Target, a Hedgehog/Intein (Hint) domain-containing protein: MPKIDPDPIEEFDCKDQNGKPVIVSKHAILSESSALIGDKVRTSSASHTFRMNGREVIQIDEQTFKVPQTDQLLKIQP

Starting binder, an antibody Fv: VH: EVQLQQSGPELVKPGASVKISCKASGYSSHGRYINWMKQSPEKSLEWIGEINSYSGETTDNQKFKAKATLTVDKSSSTAYMQLKSLTSEDSAVYYCARNILRYWGQGTSVTVSS VL: DIVLTQSPASLAVSLGQRATISCRASESLLEYGENYLQWYQQKPGQPPKVLIYAASILKSGVPARFSGSGSGTDFSLNIHPVEEDDIAMYFCQQFGKEPFTFGGGTKLEIK

The site spanned target strands at Glu10–Asp13, Lys15–Asp16, Lys20–Ile23 and Gln72, plus loop residues including Asn18, Asn53, Arg55, Gln77 and Pro78. Numbering is sequential along each chain. Binder residues are labelled heavy or light, and unlabelled residues are the target's. All structures and binding changes were computed, and none was checked by measurement.

Relative to the starting design, light E31D made the predicted interaction much stronger. In CDR-L1, light Glu31 had formed a salt bridge with Lys20 and a hydrogen bond with Asn18, close to the like-charged Asp16. The shorter aspartate lost the salt bridge but still bonded to Asn18, rested against Lys20 and lay near Asp16. Elsewhere, heavy Tyr27 traded contact with Ile9 for a bond to Glu11, while heavy Arg32 and Tyr33 lost bonds to Gln77 and Asp13, respectively. These changes did not explain so large a gain. This mutant became the parent sequence.

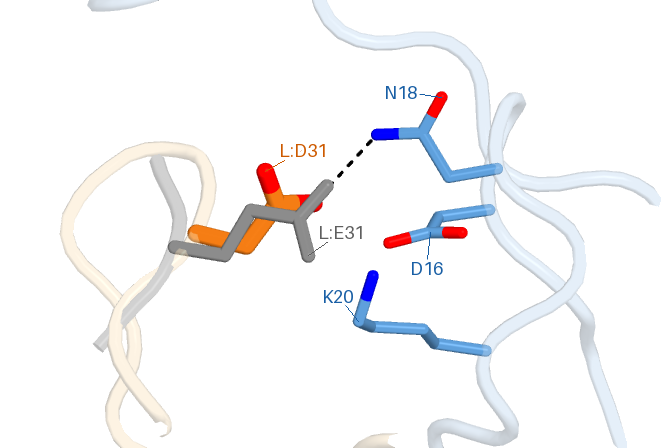
Light E31D beside Asp16, Asn18 and Lys20, with the old side chain gray, the new one orange and target residues blue. These views use one predicted model apiece and draw its polar contacts as dashes; the description keeps to bonds found in a majority of the models.

The binder was changed by heavy R32P, with no net effect on predicted binding. In CDR-H1, heavy Arg32 had bonded to Asp13 through its own backbone and also to the backbone of Pro78. Proline cannot donate hydrogen bonds and instead lay against Asp13, Gln77 and Pro78, which may have compensated. The parent sequence was kept.

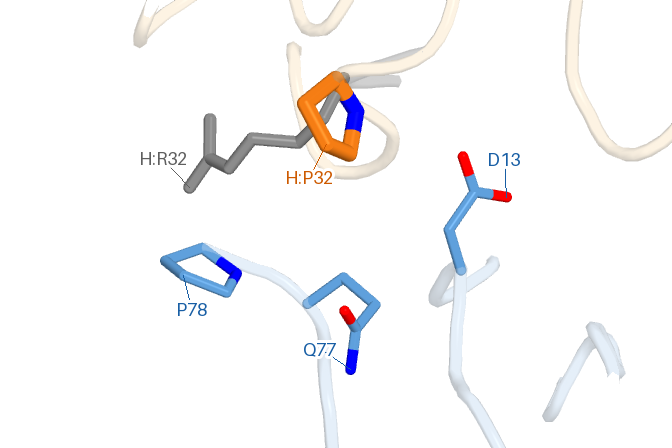
Heavy R32P with Asp13, Gln77 and Pro78.

Heavy Y103H produced essentially unaltered binding in the model. At the end of CDR-H3, heavy Tyr103 had hydrogen-bonded to Glu11, whereas the shorter histidine made no lasting target contact. That bond appeared dispensable, and the swap was not kept.

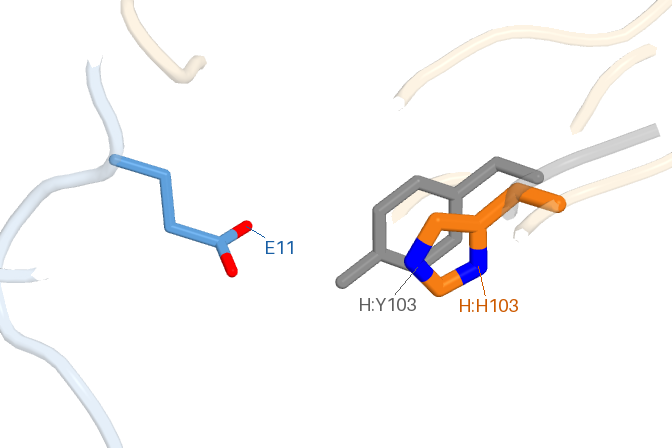
Heavy Y103H near Glu11.

For the heavy R102K/Y103R mutant, predicted binding deteriorated sharply. Heavy Arg102 had only grazed Ile23 and Asn53, and heavy Tyr103 had bonded to Glu11. The mutant could not be placed reliably on the target, so its contacts were unknown. Neither swap could be blamed alone, and both were dropped.

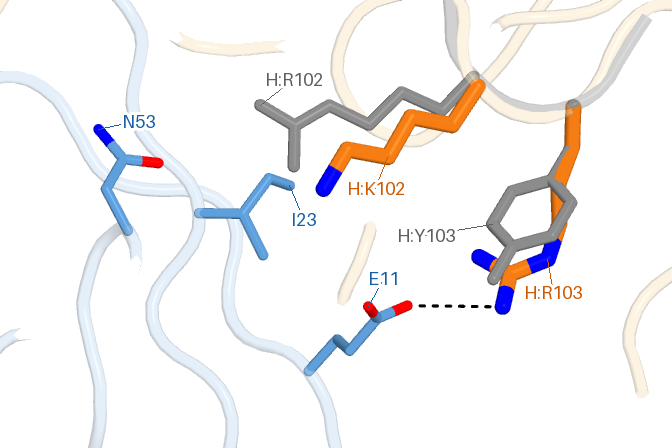
Heavy R102K/Y103R with Glu11, Ile23 and Asn53.

With heavy S28K/I100P present, the binder's modelled hold stayed about the same. Heavy Ser28 in CDR-H1 had made no stable contact, and the lysine bonded to Glu11 backbone to backbone, an interaction that does not use its charge. In CDR-H3, heavy Ile100 had covered the nonpolar stretch Pro21, Val22 and Ile23, and proline retained all but Val22. A gain and a loss may have cancelled. Neither swap was carried forward.

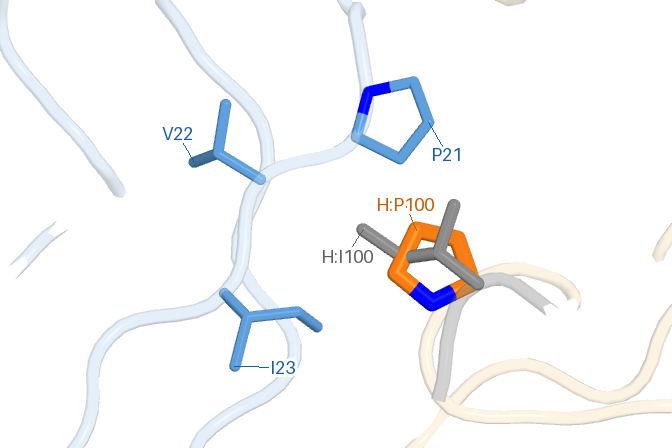
Heavy I100P against Pro21, Val22 and Ile23.

Relative to the parent sequence, heavy S28M made the computed interaction neither stronger nor weaker. The long methionine reached Glu10, which serine had not. Heavy Tyr33 regained its backbone bond to Asp13, while heavy Arg32 lost its bond to Pro78. A nonpolar side chain against an acidic one probably offered little, and serine stayed.

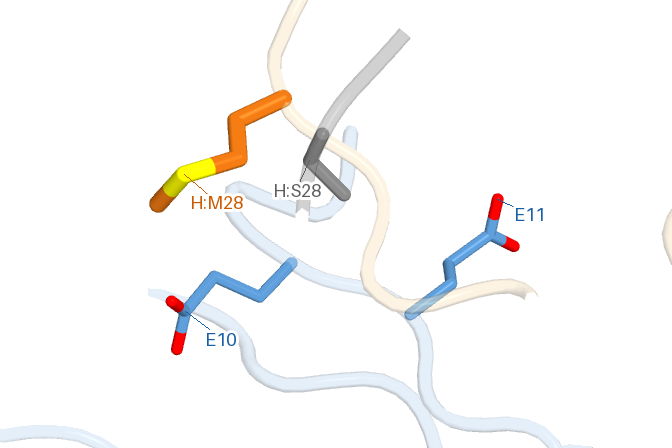
Heavy S28M near Glu10 and Glu11.

The swap light D31H was followed by a severe impairment of predicted binding. Light Asp31 had bonded to Asn18 and touched Lys20, but the histidine mutant yielded no trustworthy arrangement of the complex. With aspartate also ahead of glutamate, this spot seemed to suit a short acidic side chain, despite the nearby Asp16. Aspartate was retained.

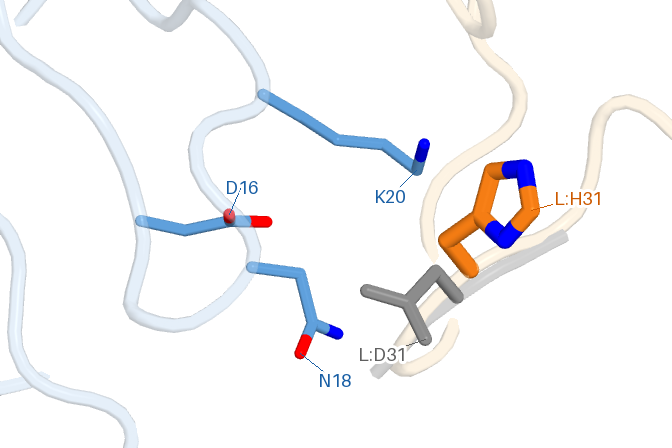
Light D31H with Asp16, Asn18 and Lys20.

Light Y32T left modelled binding much as it was. In CDR-L1, the ring of light Tyr32 had rested on Gln72, and the small threonine hydrogen-bonded to Asn18 instead. One contact plausibly stood in for the other along this polar edge. The parent sequence stood.

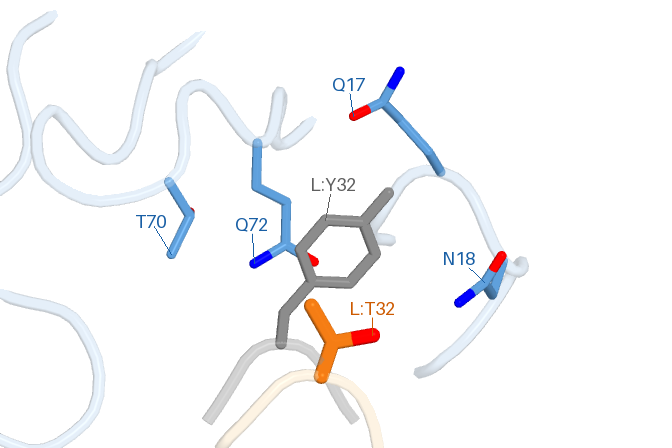
Light Y32T among Gln17, Asn18, Thr70 and Gln72.

For the light Y53F mutant, binding was predicted to persist unchanged. Tyrosine and phenylalanine at this framework position both lay against the target's Asn53, suggesting that the hydroxyl added little. The swap was set aside.

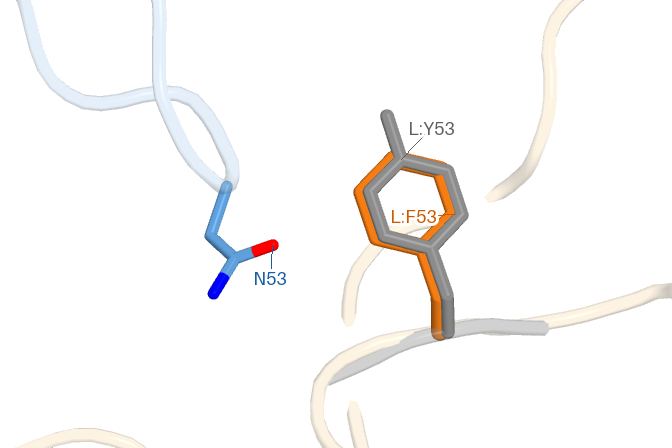
Light Y53F beside the target's Asn53.

With heavy Y33F present, the expected grip neither tightened nor loosened. Heavy Tyr33 in CDR-H1 had contacted Asp13, Lys15 and Gln77 and hydrogen-bonded to Gln77. Phenylalanine preserved the packing without that bond, so this hydroxyl also seemed unnecessary. The swap was not adopted.

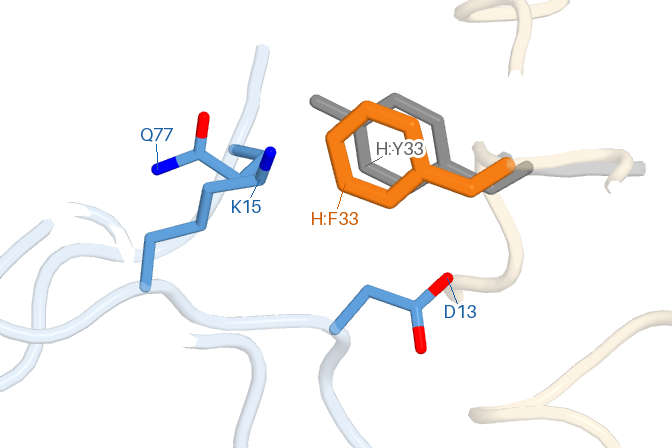
Heavy Y33F with Asp13, Lys15 and Gln77.

Against the parent sequence, heavy G31Q strengthened the predicted interaction. Heavy Gly31 had merely brushed Asp13, whereas glutamine supplied a side chain that lay along Glu11. Its CDR-H1 neighbours heavy His30 and Tyr33 gained backbone bonds to Asp13. Heavy Arg32 moved its bond from the Pro78 backbone to that of Gln77, and heavy Tyr103 let go of Glu11. Replacing a flexible glycine may have steadied the loop against the target strand. This mutant became the parent sequence.

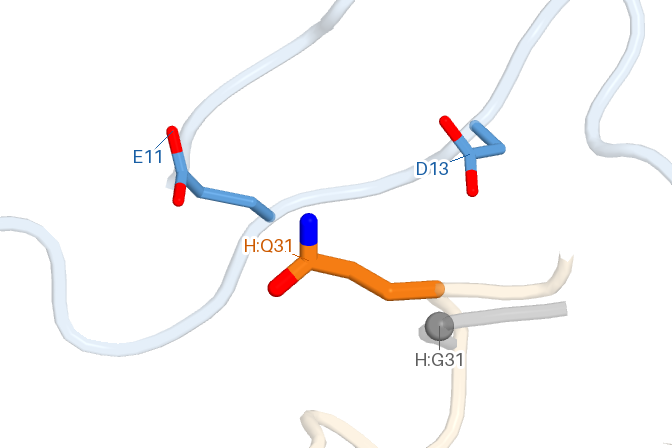
Heavy G31Q with Glu11 and Asp13.

The binder was changed by heavy Y33H/light I57F, and predicted binding was impaired. Heavy His33 kept the backbone bond to Asp13 and added another bond to it, but lost tyrosine's packing on Asp13 and Lys15 and its bond to Gln77. In CDR-L2, light Ile57 had touched Asn53, and the larger phenylalanine also reached Gly54. Poorer packing by histidine or crowding by phenylalanine could have been responsible. Both swaps were discarded.

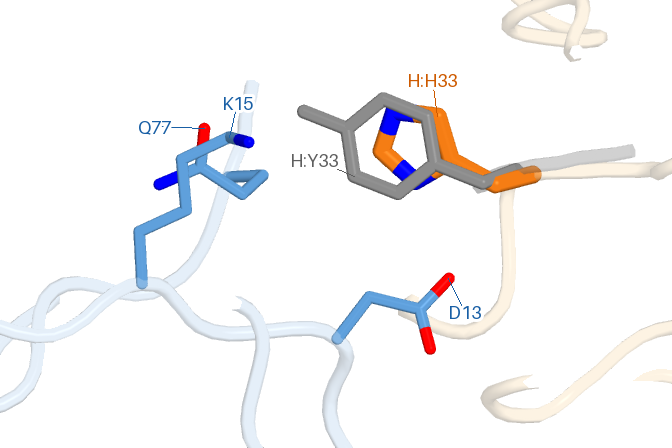
Heavy Y33H with Asp13, Lys15 and Gln77.

Heavy Y33L/light F95V produced tighter binding in the model. Heavy Leu33 kept tyrosine's backbone bond and packing at Asp13 but gave up Lys15 and Gln77. In CDR-L3, light Phe95 had pressed on Pro21, which valine scarcely reached. Elsewhere, light Tyr32 gained contact with Thr70, the light Gly33 backbone bonded to Arg55, and heavy Arg32 returned to Pro78, while light Tyr36 lost a bond to Asp16. Removing the bulky rings may have let the loops settle differently, though neither swap was tested alone. Both entered the parent sequence.

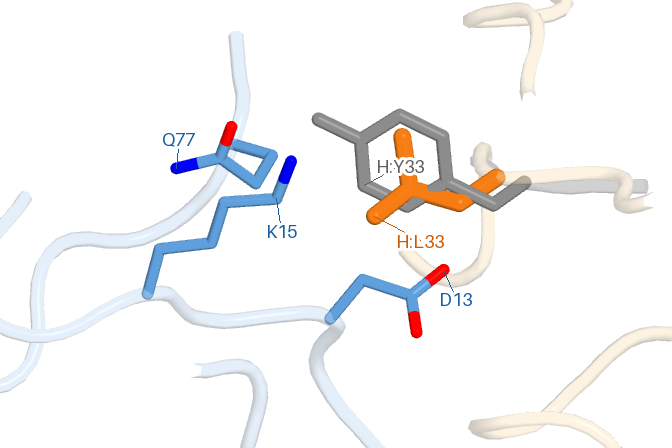
Heavy Y33L with Asp13, Lys15 and Gln77.

For the heavy L33I mutant, computed binding remained about level. Isoleucine reproduced leucine's backbone bond and packing at Asp13, so the position of the side-chain branch seemed unimportant. Leucine stayed.

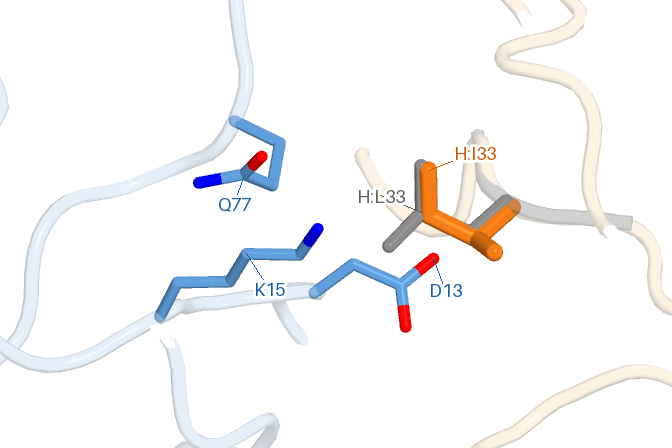
Heavy L33I with Asp13, Lys15 and Gln77.

With heavy S55T/I100V present, the predicted hold on the target was about the same. In CDR-H2, threonine touched Pro78, where serine had made no persistent contact. Heavy Val100, though smaller than isoleucine, still covered Pro21, Val22 and Ile23. These conservative swaps were not kept.

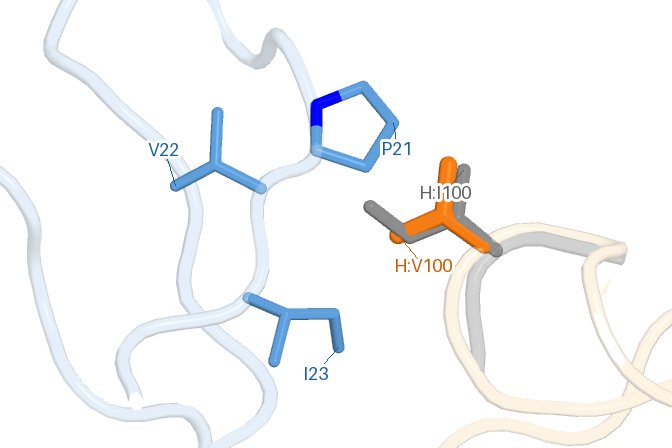
Heavy I100V against Pro21, Val22 and Ile23.

The best design combined heavy G31Q/Y33L with light E31D/F95V. It had a confidently modelled interface and was predicted to bind far better than the start.

Final sequence: VH: EVQLQQSGPELVKPGASVKISCKASGYSSHQRLINWMKQSPEKSLEWIGEINSYSGETTDNQKFKAKATLTVDKSSSTAYMQLKSLTSEDSAVYYCARNILRYWGQGTSVTVSS VL: DIVLTQSPASLAVSLGQRATISCRASESLLDYGENYLQWYQQKPGQPPKVLIYAASILKSGVPARFSGSGSGTDFSLNIHPVEEDDIAMYFCQQVGKEPFTFGGGTKLEIK

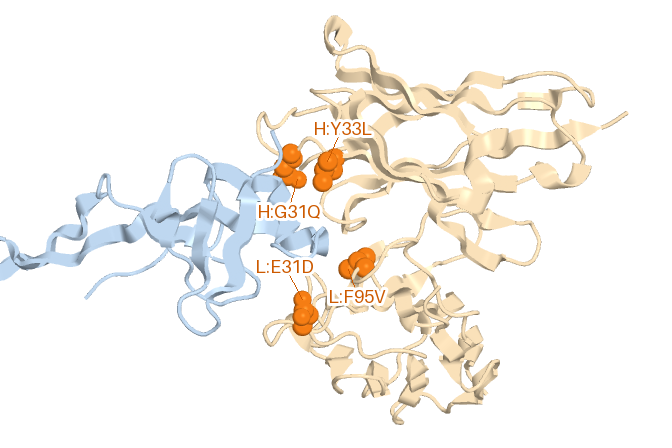
The final complex, with the target pale blue, the binder pale orange and side chains that differ from the start as orange spheres.

The predictions favored CDR-H1 lying along Glu10–Asp13, with backbone bonds from heavy His30, Arg32 and Leu33 to Asp13. Glutamine was preferred to glycine at heavy 31, where it packed on Glu11 and finally bonded to it. Leucine or isoleucine served at heavy 33, with light Val95 present. The clearest preference was for a short acidic residue at light 31, beside Asn18 and Lys20.

The nonpolar Pro21–Ile23 stretch was covered by an aliphatic side chain at heavy 100 and by light Phe100. Heavy Glu50 paired with Lys15 and light Glu34 with Arg55, although these acids and light Phe100 were never varied. The predictions argued against histidine at light 31 and against the pairs heavy R102K/Y103R and heavy Y33H/light I57F, and they showed no net benefit from mutants that added peripheral contacts at heavy 28 or 55.